# Side chains at an interface: a minibinder for a RinA family activator

The target, a phage transcriptional activator of the RinA family: MAETAEQYFKCYYSGKWEHDLAWRIHDLKYSHSTQDENVGGGRVKNVNTTLNSTIANIAAVEDDKIVRELRHKIETVKNYELSLDDYHVNLLKLRYAKKRHTWINDSNRLYKSVRQCQSDLKAIKDDFTQSVLFQPVENSTP

The starting design, a 69-residue helical minibinder: SSIEEILKEMLEFMKKFRIEDEEEFEAAEYIADYLFEEAMDEDDEEIEKLMMEIHYAMQDFMDELDDIQ

A model of the two together, with the target as the first chain:
């Protein structure tokens, strides 16, 4: 399912994607069967097997599809944010970083009318959709 | 008839409805934001008044939720 501009901003600014990424990395590093292989041998072999499994798990983190997708999505919003002035960054943060917010409170903090702030957010979402979501990253790594 | 009548119905509902939790507030916000985007290009004084009244109703919902929490 393709995510919308709204979902990108909501998931990025709320911290959900950074949380999911951290949780996924932790799960890949530590939750699998360092002892699950039924490896025989003494304590020295058990320590070496655990170390080799941990090293393999760290390497698997870099190749994991979910890790790569989350990193890409996070970086996509970060890079777009760099193109915005402080007003527009603050607008996005006010609308998407908090669970509880109102247009009255947000517009007051931005020193603009509610209507102007709503129009500006719509314009940002439309621009992100057209310039980022419909224009895949050029010259991307691999 | 269309967007103005829908805004009036939304406002009437909001005046009678009492917010009980975060999910209800988020649902109200979602609906209100949808209606705002549908109505914001209308250059009509009554529509602008109705939108502002809905903004105040959302503020009341926030205050109600804060009182419970």
């Amino acid at each position: 399912m393709a995510e919308t501009a709204e979902q990108y901003f909501k998931c990025y600014y709320s911290g959900k994607w950074e949380h999911d990424l951290a949780w996924r990395i932790h799960d890949l590093k530590y939750s699998h069967s360092t002892q699950d292989e039924n490896v025989g041998g003494g304590r020295v072999k058990n320590v070496n097997t655990t170390l080799n499994s941990t090293i393999a798990n760290i390497a698997a983190v870099e190749d994991d599809k979910i890790v790569r997708e989350l990193r890409h999505k996070i970086e996509t919003v970060k890079n777009y944010e760099l193109s915005l002035d402080d007003y527009h960054v603050n607008l996005l943060k006010l609308r998407y970083a908090k669970k509880r917010h109102t247009w009255i409170n947000d517009s007051n903090r931005l020193y603009k009318s509610v209507r102007q702030c709503q129009s500006d957010l719509k314009a940002i979402k439309d621009d992100f959709t057209q310039s980022v979501l419909f224009q895949p990253v050029e010259n991307s790594t691999p | 008839s269309s967007i103005e009548e829908i805004l009036k119905e939304m406002l009437e509902f909001m005046k009678k409805f009492r917010i009980e939790d975060e999910e209800e507030f988020e649902a109200a916000e979602y609906i209100a934001d949808y209606l705002f985007e549908e109505a914001m290009d209308e250059d009509d004084e009554e529509i602008e008044k109705l939108m502002m009244e809905i903004h105040y109703a959302m503020q009341d919902f926030m205050d109600e939720l804060d009182d419970i929490q």

The site centers on the target's R100–H101–T102 loop and the helical residues R95, W103, I104, V114, R115, Q118, K122 and K125. It is rich in positive charge, with some nonpolar surface, and the binder meets it with helices 2 and 3. All structures and binding outcomes here are computed, not measured.

Mutations are always in the binder. Each mutant is made from, and compared with, the current lead, which is initially the starting design.

## 1. E26R/D33W/M62W

With E26R/D33W/M62W, computed binding goes down sharply, and no reliable pose emerges. Binder D33 had formed a salt bridge with target R95 and a hydrogen bond to W103, while M62 lay against target H101 and T102. Tryptophan cannot keep that bridge, and R26 puts positive charge near target K99. Any of the three could contribute.

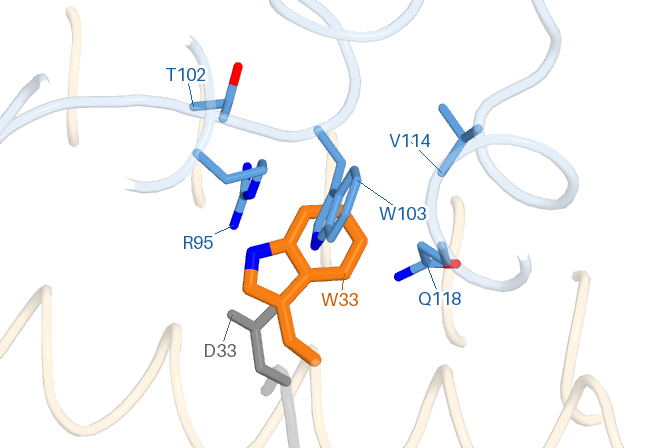
D33W overlaid on the earlier pose near target R95 and W103, with the old side chain gray, the new one orange and target residues blue. Here and below, any dashes link polar atoms that lie close in one sampled model; only those that persist from model to model count as bonds in the text.

## 2. F36Q/M40T/Q59T

F36Q/M40T/Q59T is predicted to destabilize the complex severely, leaving the binder's placement uncertain. In the lead, F36 rests on target W103 and Q118, M40 on Q118 and K122, and Q59 hydrogen-bonds to T102. Smaller or more polar replacements plausibly leave these surfaces poorly covered.

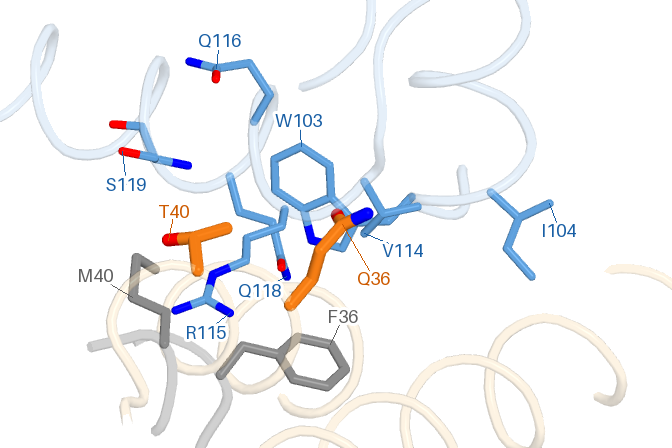
M40T and F36Q overlaid on the earlier pose, with target W103, R115 and Q118.

## 3. D41E/Y56S/M62S

The modelled interface deteriorates greatly with D41E/Y56S/M62S, and no dependable pose is found. Binder D41, in a loop, has no steady partner, but Y56 covers target I104 and M62 covers H101 and T102. Serine is probably too small to replace that packing.

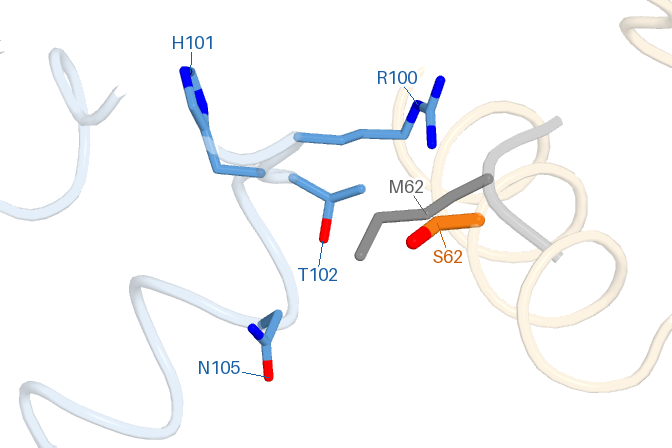
M62S beside target R100, H101 and T102.

## 4. D33W/E48Y/Q69Y

For D33W/E48Y/Q69Y, computed binding falls steeply and the pose is unresolved. Binder Q69 only grazes target R100, whereas D33 and E48 pair with target R95 and R115. Replacing both acids with neutral rings may cost too much attraction to this basic surface.

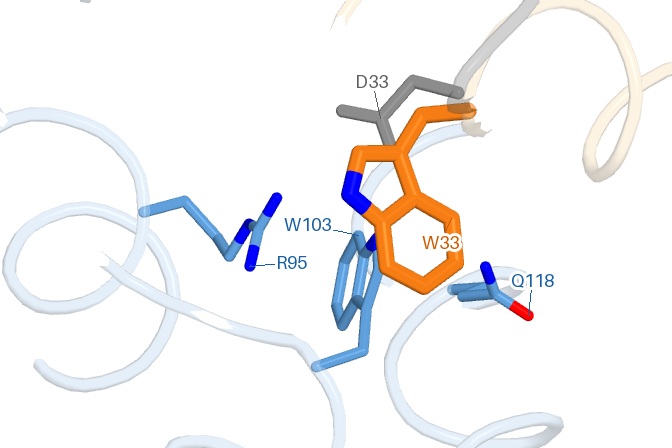
D33W overlaid on the earlier pose, with target R95, W103 and Q118.

## 5. H55N

H55N is predicted to stabilize the complex and becomes the current lead. The histidine, in helix 3, touched target W103, I104 and V114. Asparagine keeps the I104 contact, and binder M52 now reaches V114. A compact, neutral side chain may let the helix settle more comfortably, even though that residue itself touches less.

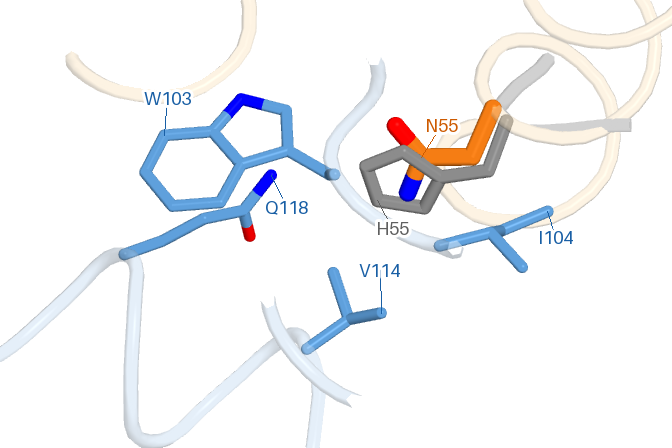
H55N among target W103, I104, V114 and Q118.

## 6. F36A/N55Q/M62L

With F36A/N55Q/M62L, the modelled interface deteriorates drastically, and the binder cannot be placed with confidence. Alanine removes the ring that lay on target W103 and Q118, a plausible cost. However, the side chains facing target I104 and the R100–T102 loop also change, so F36A cannot be singled out.

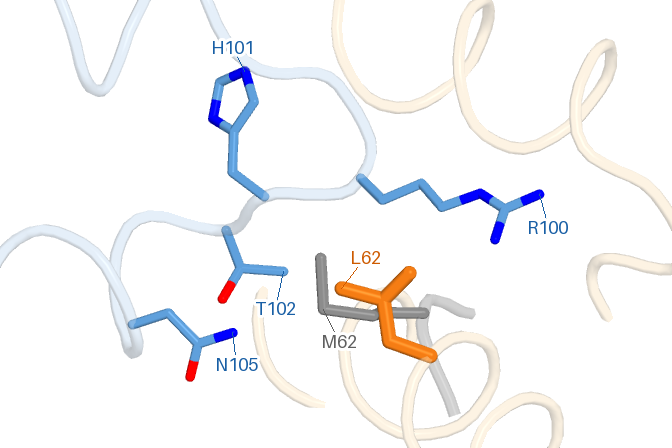
M62L beside target R100, H101 and T102.

## 7. E38K/M40L/N55Q

Computed binding goes down with E38K/M40L/N55Q. Position 38 has no steady partner before or after. L40 keeps the backbone hydrogen bond to target R115 and the packing on Q118 and K122, but loses S119. Q55 adds target V114 to its I104 contact while binder M52 loses V114, suggesting that the longer amide displaces a useful neighbor. Other contacts shift too, so the cause remains open.

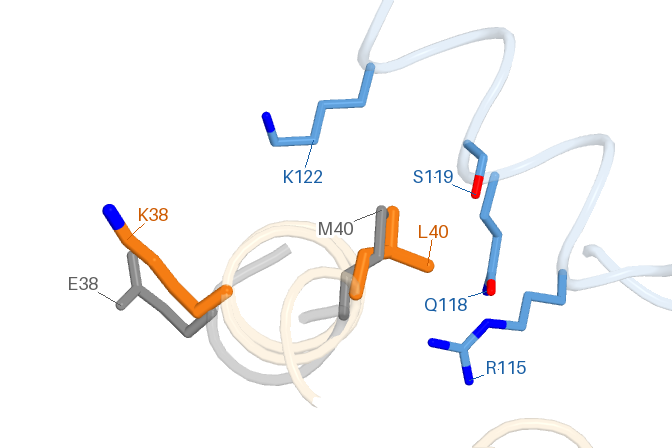
M40L and E38K, with target R115, Q118, S119 and K122.

## 8. I3L

I3L is predicted to destabilize the complex. Neither side chain at this helix 1 position makes steady contact with the target, so the contacts offer no explanation.

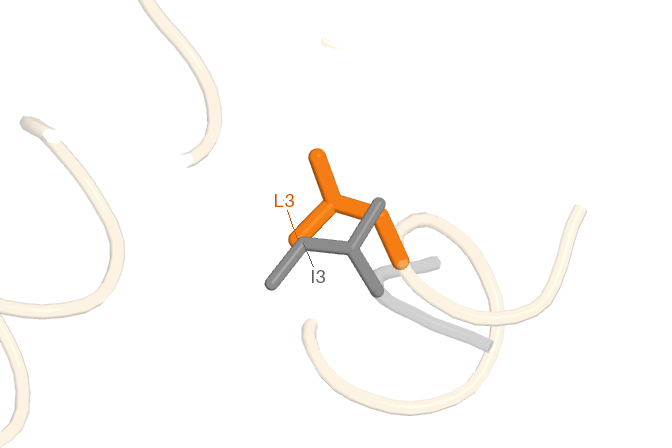
I3L, with no target residue near enough to draw.

## 9. E22D/E29R/N55Y

E22D/E29R/N55Y sends computed binding far down, with no trustworthy pose. Binder E22 paired with target R100, and E29 paired with R95 while hydrogen-bonding to H101. E22D retains its charge, but E29R would set one arginine against another. Tyrosine may also be too bulky beside target I104.

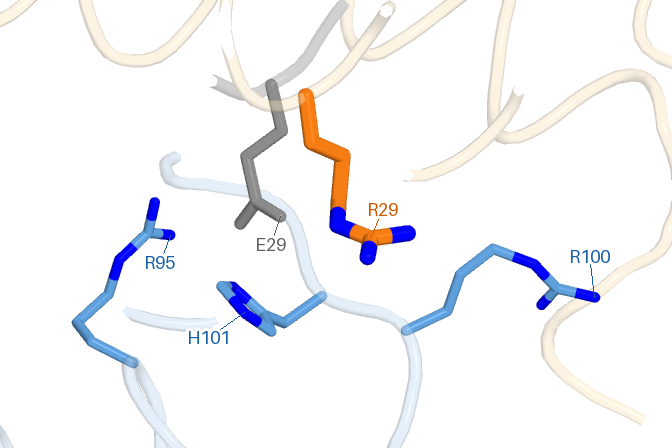
E29R overlaid on the earlier pose, with target R95, R100 and H101.

## 10. F25Y/M62Q/L65W

F25Y/M62Q/L65W is predicted to destabilize the complex greatly, and its geometry is uncertain. All three original side chains lie against target R100, whose long stem and flat end offer surface for packing. Extra polarity and bulk may disturb this nonpolar cradle.

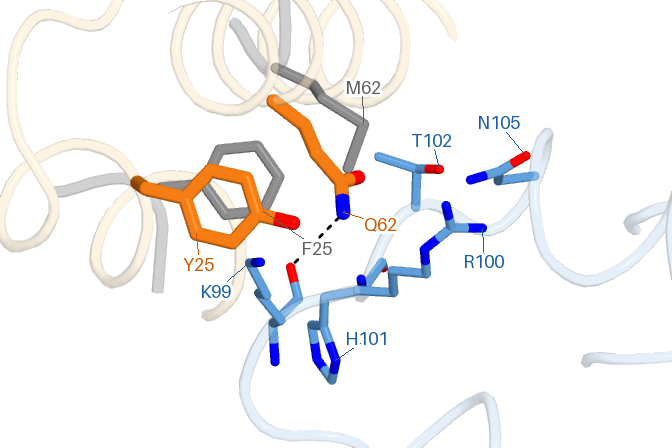
M62Q and F25Y around target R100, H101 and T102.

## 11. D33E/F36L/M51F

Under D33E/F36L/M51F, the modelled interface deteriorates severely and no clear pose results. The changes look conservative, yet glutamate could misplace the carboxylate serving target R95 and W103, and leucine lacks the flat face that F36 offers W103. Binder M51 only brushed target Q118, so its role is unclear.

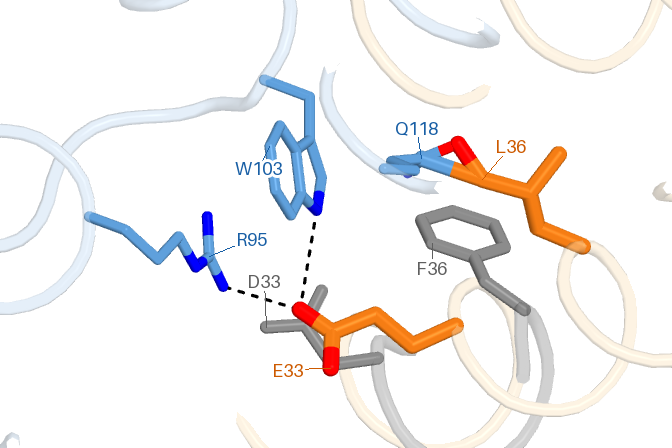
D33E and F36L beside target R95, W103 and Q118.

## 12. E37L

With E37L, computed binding goes down. The glutamate, in helix 2, formed a salt bridge with target K125 while lying near the like charge of target E6. Leucine gives up both and leans on target K122. The bridge appears to be worth more than the new packing and the relief of repulsion together.

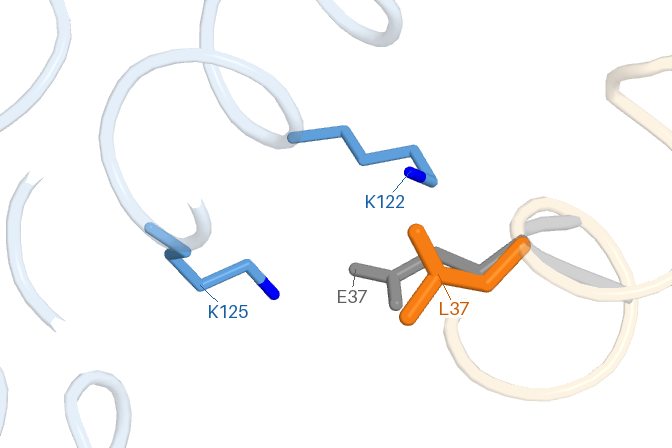
E37L with target K122 and K125.

## 13. E22D/E48H/M62F

With E22D/E48H/M62F, the modelled interface improves, and this mutant becomes the current lead. D22 keeps the salt bridge to target R100 but no longer packs against it. H48 rests on target R115, whose salt bridge passes to binder E45. F62 covers target R100, H101 and T102 as methionine did, perhaps more snugly with its rigid ring. Binder M52 also gains target I104. No single mutation can take the credit.

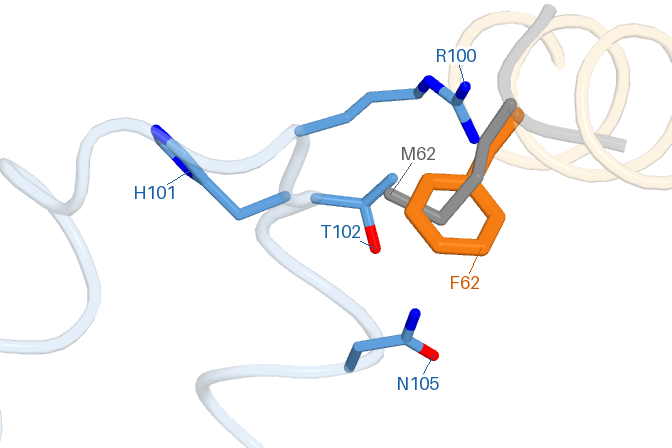
M62F against target R100, H101 and T102.

## 14. D66E

D66E makes computed binding drop sharply and leaves the pose in doubt. In the current lead, this aspartate near the end of helix 3 makes only marginal contact with target R100. The contacts do not explain so large an effect from one added methylene.

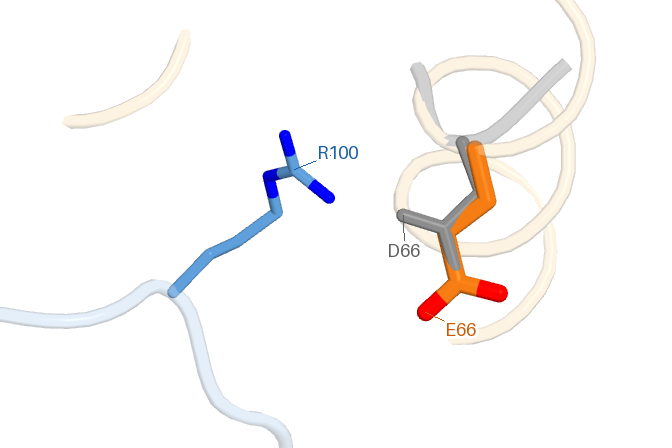
D66E overlaid on the earlier pose, with target R100.

## 15. F25L/N55D/F62Y

F25L/N55D/F62Y is predicted to destabilize the complex strongly. L25 loses its hold on target R100, while Y62 keeps the same loop contacts. D55 adds packing on target T102 and hydrogen bonds to the backbone of W103 and I104. Meanwhile, binder D22 loses its bridge to R100, and E29 its links to R95 and H101. Binder D33 now pairs with R100 but approaches target E6. The local gains apparently fail to offset the disrupted charge network.

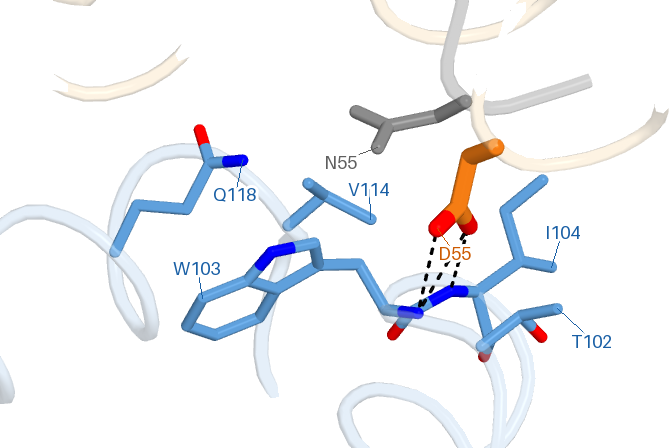
N55D beside target T102, W103 and I104.

## 16. D33V/E45D/M58Q

The modelled interface deteriorates heavily with D33V/E45D/M58Q, which yields no credible pose. Valine can make neither of D33's polar contacts with target R95 and W103, and the shorter D45 may fall short of target R115. Binder M58 had only skimmed target T102.

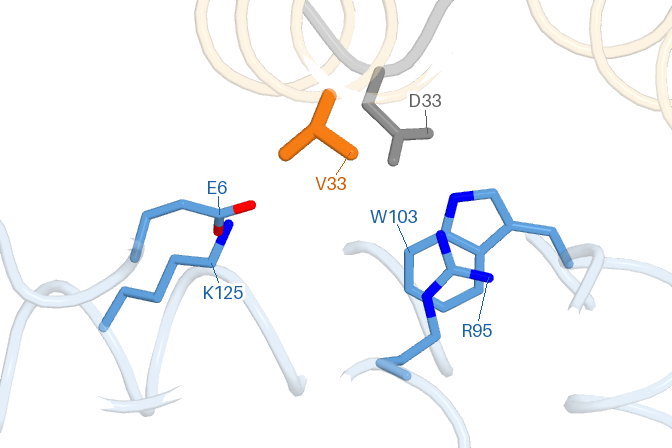
D33V with target E6, R95, W103 and K125.

## 17. D22E/E45I/D66G

For D22E/E45I/D66G, computed binding goes far down, without a well-defined pose. D22E restores a residue that paired with target R100 in earlier leads. The likelier costs are E45I, which removes the acid paired with target R115, and D66G, which could loosen the end of helix 3.

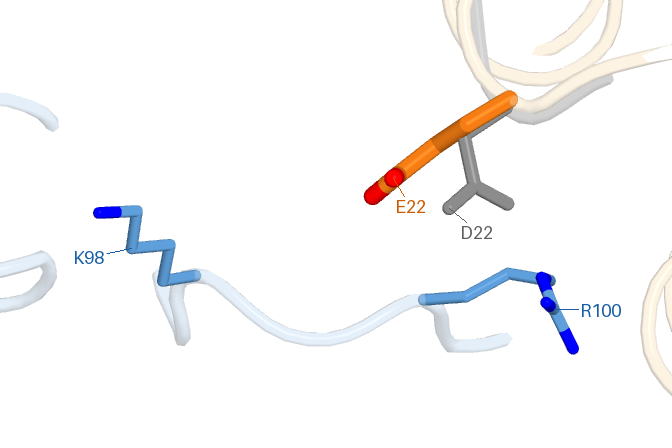
D22E overlaid on the earlier pose, with target K98 and R100.

## The resulting design

The best design overall is mutant 13, carrying E22D/E48H/N55 in place of H55/M62F, that is, H55N from mutant 5 plus its own three mutations. Its computed binding is far above that of the start, and its interface is predicted with confidence.

Its sequence: SSIEEILKEMLEFMKKFRIEDDEEFEAAEYIADYLFEEAMDEDDEEIHKLMMEINYAMQDFFDELDDIQ

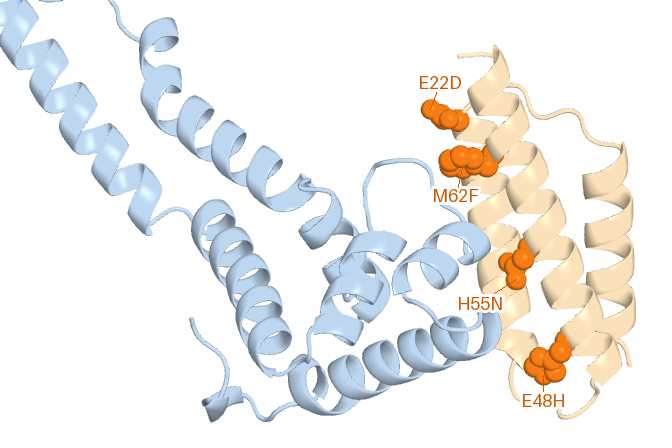
The whole final complex, with the target pale blue, the binder pale orange and side chains that differ from the start as orange spheres.

## What this target wants

The predictions favor binder acids facing the target's basic residues: D22 for R100, E29 and D33 for R95, E37 for K125, and E45 for R115, with H48 packed alongside. E29 and D33 also hydrogen-bond to target H101 and W103, as binder Q59 does to T102.

Between these charges, the models favor nonpolar cover. Binder F25, F62 and L65 surround target R100, F36 and M40 span W103, Q118 and K122, and M52 and Y56 cover I104. Position 55 does best with compact, neutral asparagine.

The predictions disfavor removing or reversing paired charges, shrinking the packing residues, and assuming that conservative swaps such as I3L or D66E are harmless. Only positions 3, 37, 55 and 66 were changed alone, so preferences elsewhere are inferences from contacts and combined mutations.